Side-chain edits to an antibody Fv against a VOC domain-containing protein

A surface crowded with carboxylates is costly to cover, because each acidic group that loses water needs a charge or hydrogen bond in return. This site, on a VOC domain-containing protein from Actinomycetes, sets such a patch beside an arginine- and tryptophan-bearing loop and the end of the chain. All structures and outcomes described here are computer predictions of binding, and none has been measured.

Target sequence: MPPQMKLSAITLDCPDPPALAAFYQRATGLEPHPKSDAHFAALRDGDGLFLGFQRVDDYRAPRWPEQTVPQQFHLDFDVDDLDEAEAWLLDLGASRPQYQPQQDRWRVLLDPAGHPFCLVATG

Starting Fv: VH: QVQLVQSGAEVKKPGASVKVSCKASGYTSTNASAHWVRQAPGQGLEWMGRISIKSGYTKYAPRLQDRVTMTRDTSTSTVYMELSSLRSEDTAVYYCARFVLGINKDYWGQGTTVTVSS VL: DVVMTQSPLSLPVTLGQPASISCKSSQSLTYLGRDLFLHWFQQRPGQSPRRLIYKTSNRDSGVPDRFSGSGSGTDFTLKISRVEAEDVGVYYCMQNLNSLRTFGQGTRLEIK

Computed backbone of the complex, before any changes:
């Protein structure tokens, strides 16, 4: 039988953990972790998963959809409406790449550190 | 206990407008969307549109977008649907519904009958 | 325009027996191998609708486990393992691609 284990965090590399955490906090309303500093910040999703942001020196942003600097992982967010959420996130400092594989089904945006993430309409 | 209570039945003439209200009680989440769905007599369900409670952002079914307006009043926890230039085909029961992300449960009003007759 | 087609439109079932309802869409409802845009609703006689199943196979809170959803792409199925008297009503599939929503025509389930 496998030992008990629980996925507790997903961590994104970035040049400025407090700044990237602030973006995601404003975007999602997730609660900040109280022990954040210049090297590491995090947000909590209720009782479960932490979204972490770790400082990396000489940070190189992903170049999506190209593979010259590939994405690390990407996050998916359920949203009520693709157009509403996109407009909201662009105002907060996200950017929209020109290439959209299926813009009627989901949207790809980049966070301020250049990580791609997807918006998917919920039911 | 979450409850959605809609305004009472309406009888209208062709060319008029109707405004149906839907008030939420026992519930304070601002992250919900409010949806309107109608059902003509003996027919299936037709989605009319949605409004975001927090932002007021609306999206309407393309067939209705020229005639429907949705608004909300956050101070009274009430959403409104107004349908203009009424026709006999608009005779239906109009339902409001709310979905709350993270709870995986919907809430529906009791329905409001709107009858359009000459 | 995404068209949702249900079959059968009328489904008489003996109490205690299984029931199966098909829903087909005119476009794929799959996102990267995940079937996110197909949902099922129930409307009992004289009542407002309620959601039963979201994202193809997930039961909403308080929905009995005799209800299950399956399918992928354009073909989806709602199953009731043993029909009870309270299951009488009309069942609708619904898609929400691009945040627009359309329902199937509905399947009327009756006890024969």
């Amino acid at each position: 039988m496998p030992p008990q284990m629980k996925l507790s965090a997903i961590t994104l590399d970035c040049p400025d953990p407090p700044a990237l955490a602030a973006f995601y906090q404003r975007a999602t309303g997730l609660e900040p972790h109280p022990k954040s500093d210049a090297h590491f910040a995090a947000l909590r999703d209720g009782d479960g998963l932490f979204l972490g942001f770790q400082r990396v020196d000489d940070y190189r942003a992903p170049r999506w959809p190209e593979q010259t600097v590939p994405q690390q992982f990407h996050l998916d967010f359920d949203v009520d409406d693709l157009d509403e959420a996109e407009a909201w996130l662009l105002d907060l400092g996200a950017s929209r790449p020109q290439y959209q594989p299926q813009q009627d089904r989901w949207r790809v945006l980049l966070d301020p550190a250049g990580h791609p993430f997807c918006l998917v309409a919920t039911g | 206990q979450v409850q959605l209570v809609q305004s009472g039945a309406e009888v209208k003439k062709p060319g008029a407008s109707v405004k149906v209200s839907c008030k939420a009680s026992g519930y304070t989440s601002t992250n919900a969307s409010a949806h309107w769905v109608r059902q003509a007599p003996g027919q299936g369900l037709e989605w009319m549109g949605r409004i975001s409670i927090k932002s007021g952002y609306t999206k309407y079914a393309p067939r209705l977008q020229d005639r429907v307006t949705m608004t909300r009043d956050t101070s009274t926890s009430t959403v409104y649907m107004e349908l203009s230039s009424l026709r006999s085909e608009d005779t239906a029961v109009y339902y409001c519904a709310r979905f709350v992300l993270g709870i995986n449960k919907d809430y529906w009003g009791q329905g409001t009958t709107v009858t359009v007759s000459s | 325009d995404v068209v949702m087609t249900q079959s059968p439109l009328s489904l008489p079932v003996t109490l205690g027996q299984p029931a199966s309802i098909s829903c087909k869409s005119s476009q794929s409802l799959t996102y990267l191998g995940r079937d996110l845009f197909l949902h099922w609703f129930q409307q009992r006689p004289g009542q407002s609708p309620r959601r039963l199943i979201y994202k193809t196979s997930n039961r909403d809170s308080g929905v009995p486990d005799r209800f299950s959803g399956s399918g992928s792409g354009t073909d989806f199925t709602l199953k009731i393992s043993r029909v009870e008297a309270e299951d009488v009503g009309v069942y609708y599939c619904m898609q929400n691609l691009n945040s627009l929503r359309t329902f199937g025509q509905g399947t009327r389930l009756e006890i024969k």

The prefixes H: and L: mark the binder's heavy and light chains, and target residues have no prefix. Numbering is sequential along each chain. Each variant is made from and compared with the incumbent, the best design so far.

L:R34→N, in CDR-L1, leaves the ranking essentially unchanged and is not kept. The arginine forms a salt bridge with D76, whereas the asparagine finds no steady partner, which suggests that this ion pair adds little.

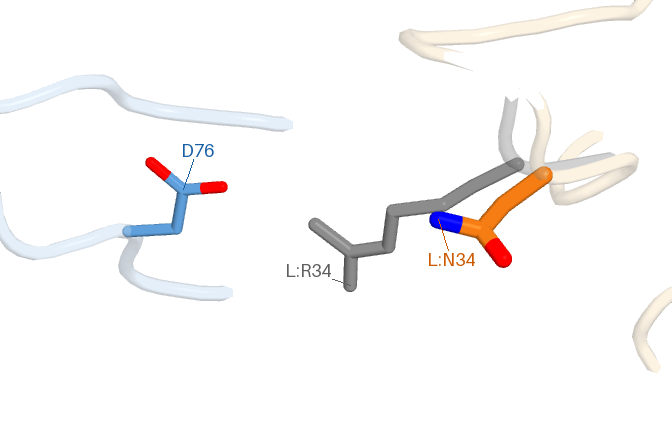
L:R34→N near D76, with the old side chain gray, the new one orange and target residues blue. Throughout, dashed lines are the polar contacts of just the one model drawn; some don't hold up in repeat predictions, and the text doesn't count them.

H:D106→Y, in CDR-H3, is favored by the calculation and gives a new incumbent. The aspartate has no lasting contact, but the tyrosine rests against the terminal G123 and hydrogen-bonds to its backbone, while H:F99 gains contact with T122. Better coverage of the target's tail may outweigh the lost links from H:R50 to D81 and from L:N96 to T122.

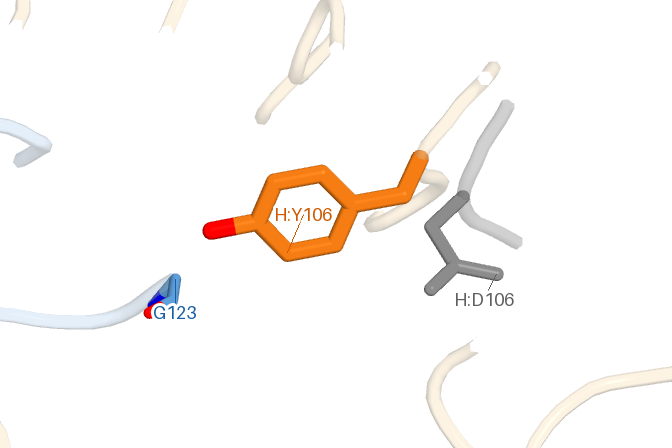
H:D106→Y beside G123.

H:S55→Y, in CDR-H2, ranks worse. The serine's hydrogen bond to the helix residue E84 gives way to ring contact with W88. Although contacts form elsewhere, H:R50 and H:Y57 lose their packing against D80 and D81, so the bulk may unsettle this loop.

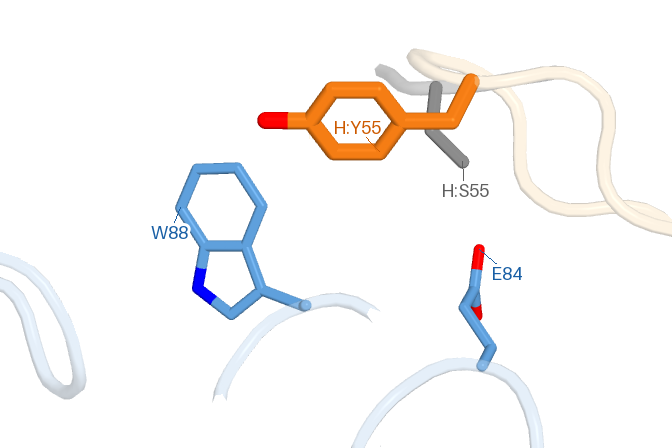
H:S55→Y with E84 and W88.

L:S28→T, in CDR-L1, ranks about level, and the incumbent stays. Both residues hydrogen-bond to R105 through their backbone, an interaction that the added methyl group leaves intact.

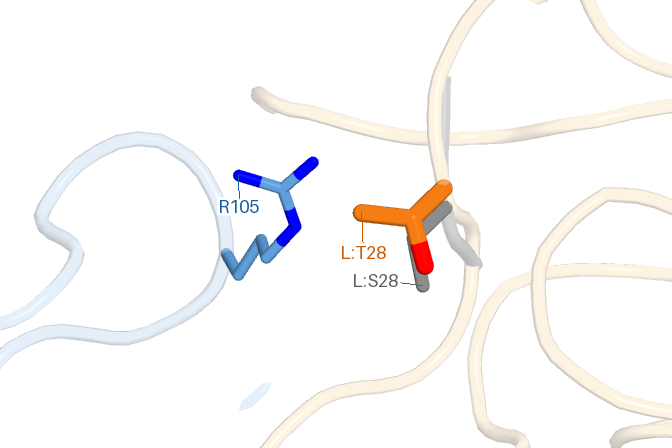
L:S28→T beside R105.

Together, H:S52→K in CDR-H2 and L:R34→W are strongly disfavored. The original residues engage E84 and D76, but the variant cannot be placed reliably on the target, so no new contacts explain the drop or assign it to either edit.

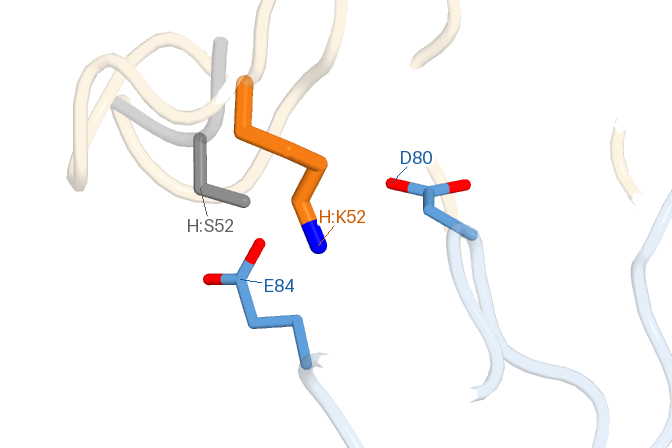
H:S52→K with D80 and E84.

The CDR-H3 pair H:F99→H and H:G102→R ranks better, and both edits are carried forward. The histidine keeps the phenylalanine's contact with T122 but not with G123, while the arginine reaches D45 to form a salt bridge that glycine cannot make. L:H39 and L:N96 also regain their hold on the tail. Either edit could account for the gain.

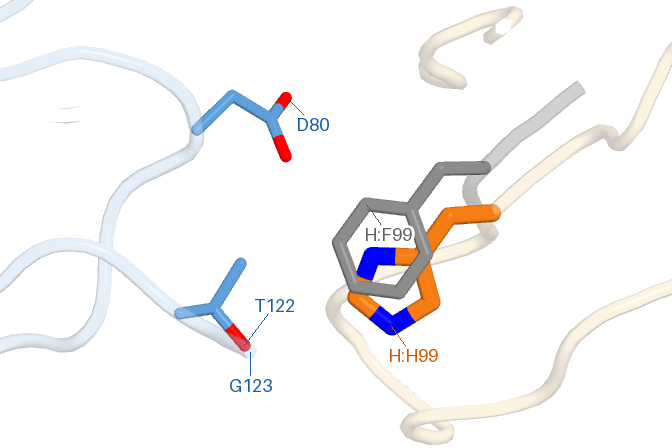
H:F99→H with D80, T122 and G123.

The calculation disfavors L:Y31→F in CDR-L1 combined with L:L97→R in CDR-L3. The phenylalanine still lies against W106 and adds V120. The arginine, like the leucine, leans on R105, but now brings positive charges together. That repulsion or the missing tyrosine hydroxyl may be responsible.

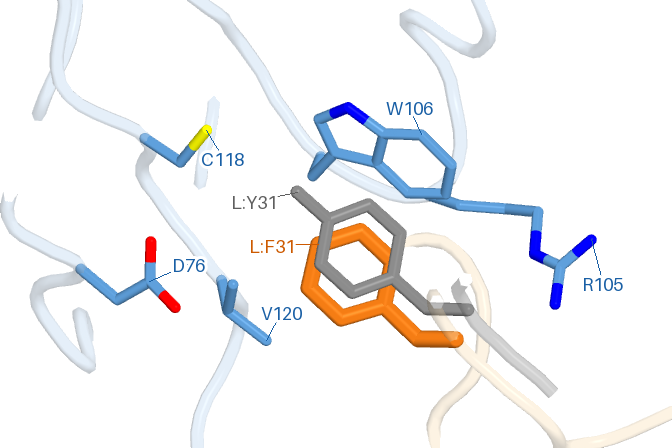
L:Y31→F among D76, R105, W106, C118 and V120.

H:S55→T makes no appreciable difference and is not adopted. Threonine preserves the hydrogen bond to E84, consistent with a small hydroxyl side chain suiting this position.

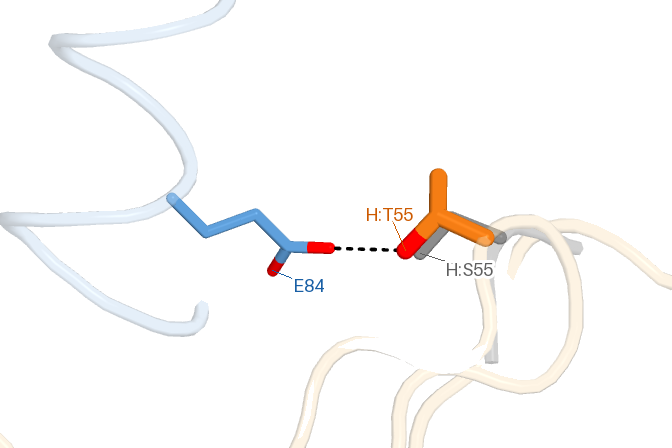
H:S55→T beside E84.

A variant with H:S55→E and H:Y106→S ranks far worse. The glutamate only grazes E84 and W88, replacing a hydrogen-bond donor with a charge likely to repel the acidic helix. The serine gives up the tyrosine's contacts with G123, and H:Y57 loses its hydrogen bond to D81. The cost cannot be divided between the edits.

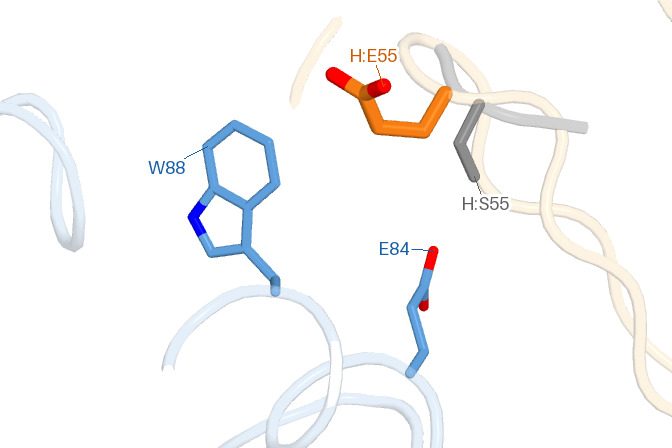
H:S55→E with E84 and W88.

H:Y57→K in CDR-H2, paired with L:L32→R in CDR-L1, is disfavored. The tyrosine lies across D81 and E84 and hydrogen-bonds to D81, whereas the lysine keeps only the E84 contact and forms no salt bridge. The leucine skims W106, and its replacement merely brushes H74, P101, W106 and C118. Added positive charge apparently does not make up for lost fit.

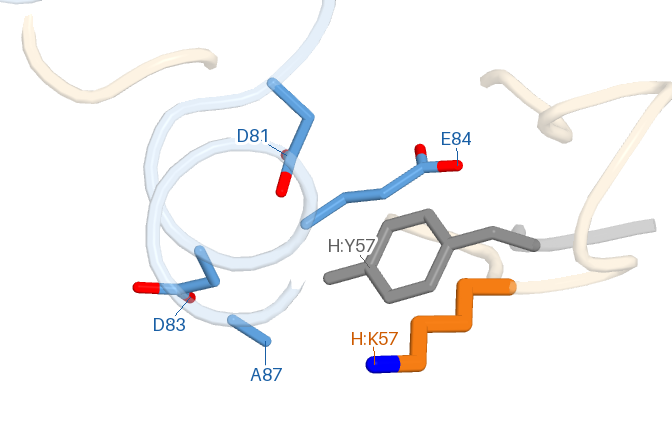
H:Y57→K with D81, D83, E84 and A87.

With H:N104→S, in CDR-H3, the ranking holds steady and the incumbent stands. The asparagine hardly reaches T122 and the serine has no stable contact, so little seems to be at stake.

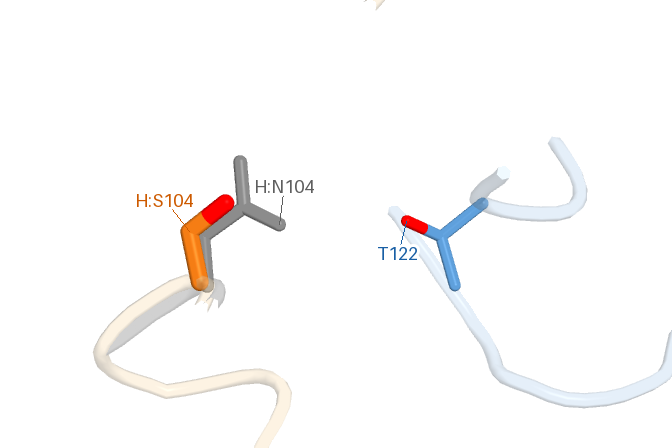
H:N104→S near T122.

H:Y106→E ranks about the same as the incumbent and is not retained. The tyrosine's contacts with G123 vanish, but H:H99 shifts from T122 to G123 and H:L101 from T122 to D80. This rearrangement may compensate, and the tyrosine appears dispensable in the present CDR-H3 despite its earlier benefit.

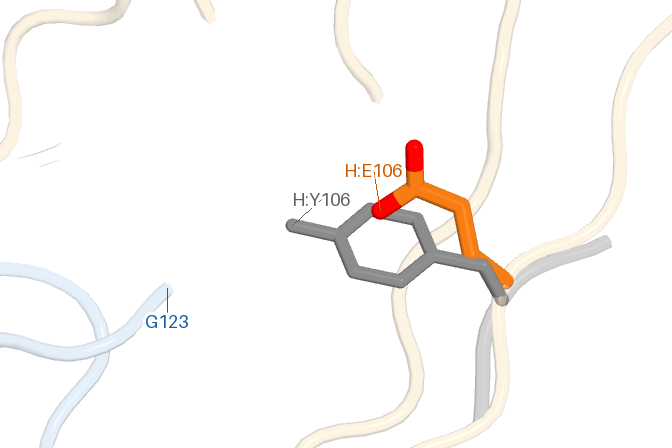
H:Y106→E beside G123.

Combining H:S33→R in CDR-H1 with H:Y57→H is heavily disfavored. In the incumbent, the serine sits at the fringe of D80 and the tyrosine covers D81 and E84. The variant has no dependable predicted placement, leaving the structural cause unresolved.

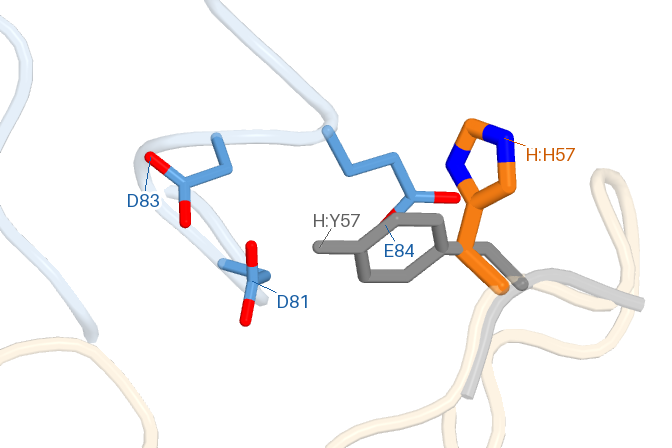
H:Y57→H with D81, D83 and E84, the variant being laid onto the earlier design's pose.

H:Y57→M with L:L97→F ranks worse. The methionine touches E84 but loses both the packing and the hydrogen bond at D81, while the phenylalanine meets R105 as the leucine does. The loss at D81 is the more visible explanation, although neither edit is tested alone.

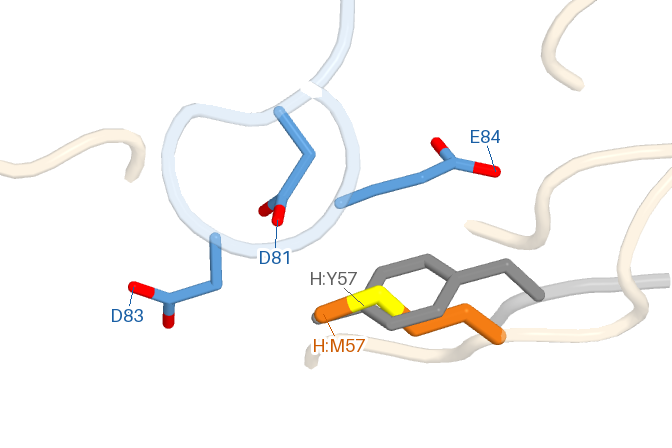
H:Y57→M with D81, D83 and E84.

H:A34→V in CDR-H1, together with H:Y106→E, is neither favored nor disfavored, and the incumbent remains. Neither alanine nor valine engages the target steadily. The glutamate again leaves G123 and H:H99 again moves onto it, supporting the idea that the loop can cover the tail in more than one way.

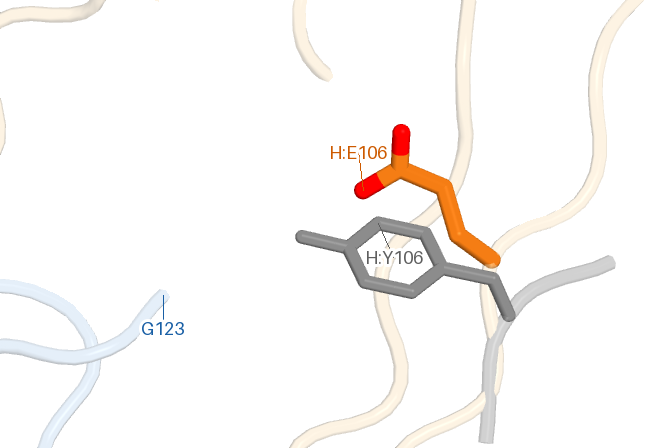
H:Y106→E near G123.

The CDR-L3 edits L:N96→V and L:L97→R are favored by the calculation, and both enter the incumbent. The asparagine's hydrogen bonds to the backbone of A121 and T122 give way to a bond from the valine's backbone to R105. The arginine remains close to the like charge of R105 but also forms a salt bridge with D104, absent when it accompanies L:Y31→F. L:Q95 gains a hydrogen bond to R105 as L:S28 loses its own, and L:F37 and L:M94 settle against W106 and G123, respectively. The valine may let the loop shift so that the arginine finds an acidic partner.

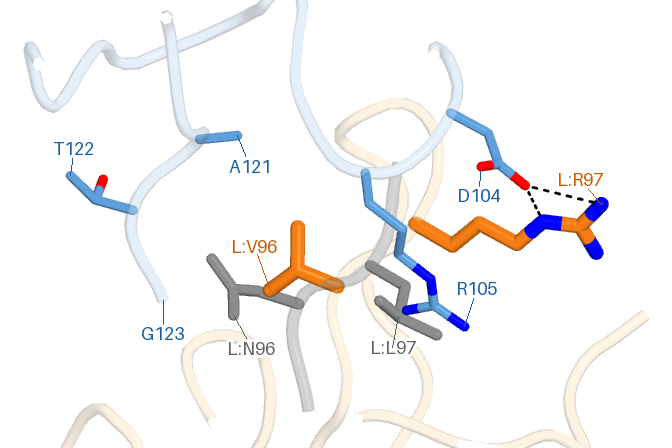
L:N96→V and L:L97→R with D104, R105, A121, T122 and G123.

H:S52→N with the CDR-L3 edit L:S99→L ranks worse and is set aside. The asparagine retains the hydrogen bond to E84 and adds packing there. The leucine stays against D81 but cannot reproduce the serine's hydrogen bond to the L82 backbone, a plausible though unisolated cause.

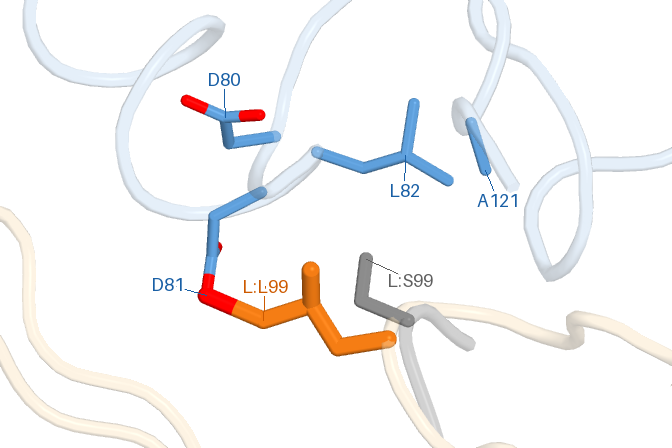
L:S99→L with D80, D81, L82 and A121.

The best design overall carries H:F99→H, H:G102→R, H:D106→Y, L:N96→V and L:L97→R. It ranks far better than the start, and its interface is predicted with confidence.

Final Fv: VH: QVQLVQSGAEVKKPGASVKVSCKASGYTSTNASAHWVRQAPGQGLEWMGRISIKSGYTKYAPRLQDRVTMTRDTSTSTVYMELSSLRSEDTAVYYCARHVLRINKYYWGQGTTVTVSS VL: DVVMTQSPLSLPVTLGQPASISCKSSQSLTYLGRDLFLHWFQQRPGQSPRRLIYKTSNRDSGVPDRFSGSGSGTDFTLKISRVEAEDVGVYYCMQVRNSLRTFGQGTRLEIK

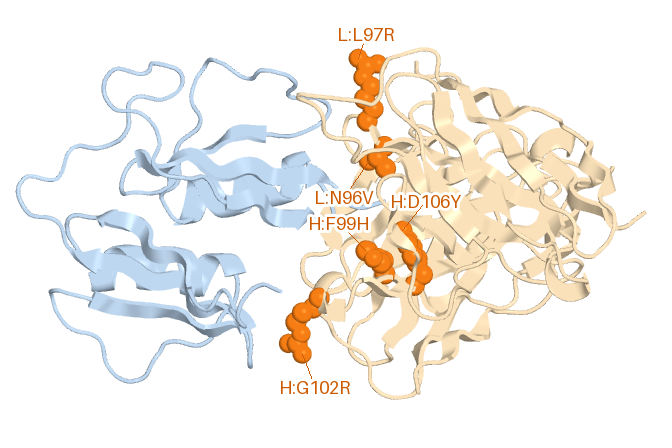
The final complex, with the target pale blue, the binder pale orange and side chains that differ from the start as orange spheres.

Along the acidic stretch from D80 to E84, the predictions favor keeping the original mix of charges and hydroxyl groups. H:R50 and H:K59 supply salt bridges, as L:K55 does at nearby D78, though none is tested by an edit. H:S52 and H:S55 offer small hydrogen-bond donors to E84, with threonine tolerated at H:55. H:Y57 lays a ring across D81 and E84, and L:S99 bonds to the L82 backbone. Every variant replacing H:S52, H:Y57 or L:S99 ranks worse, always with a second edit present.

The predicted gains come from CDR-H3 and CDR-L3. At the target's tail, the calculation favors cover by rings such as H:H99 and H:Y106, although the latter is replaceable. H:R102 is favored jointly with H:H99, but its bridge to D45 does not persist in the final model. The loop from D104 to W106 suits the aromatic L:Y31 and L:F37, backbone hydrogen bonds, and L:R97 in company with L:V96. The predictions argue against a bulky or acidic side chain at H:55, against removing hydroxyl groups that face the helix, and against adding positive charge where it finds no carboxylate to pair with.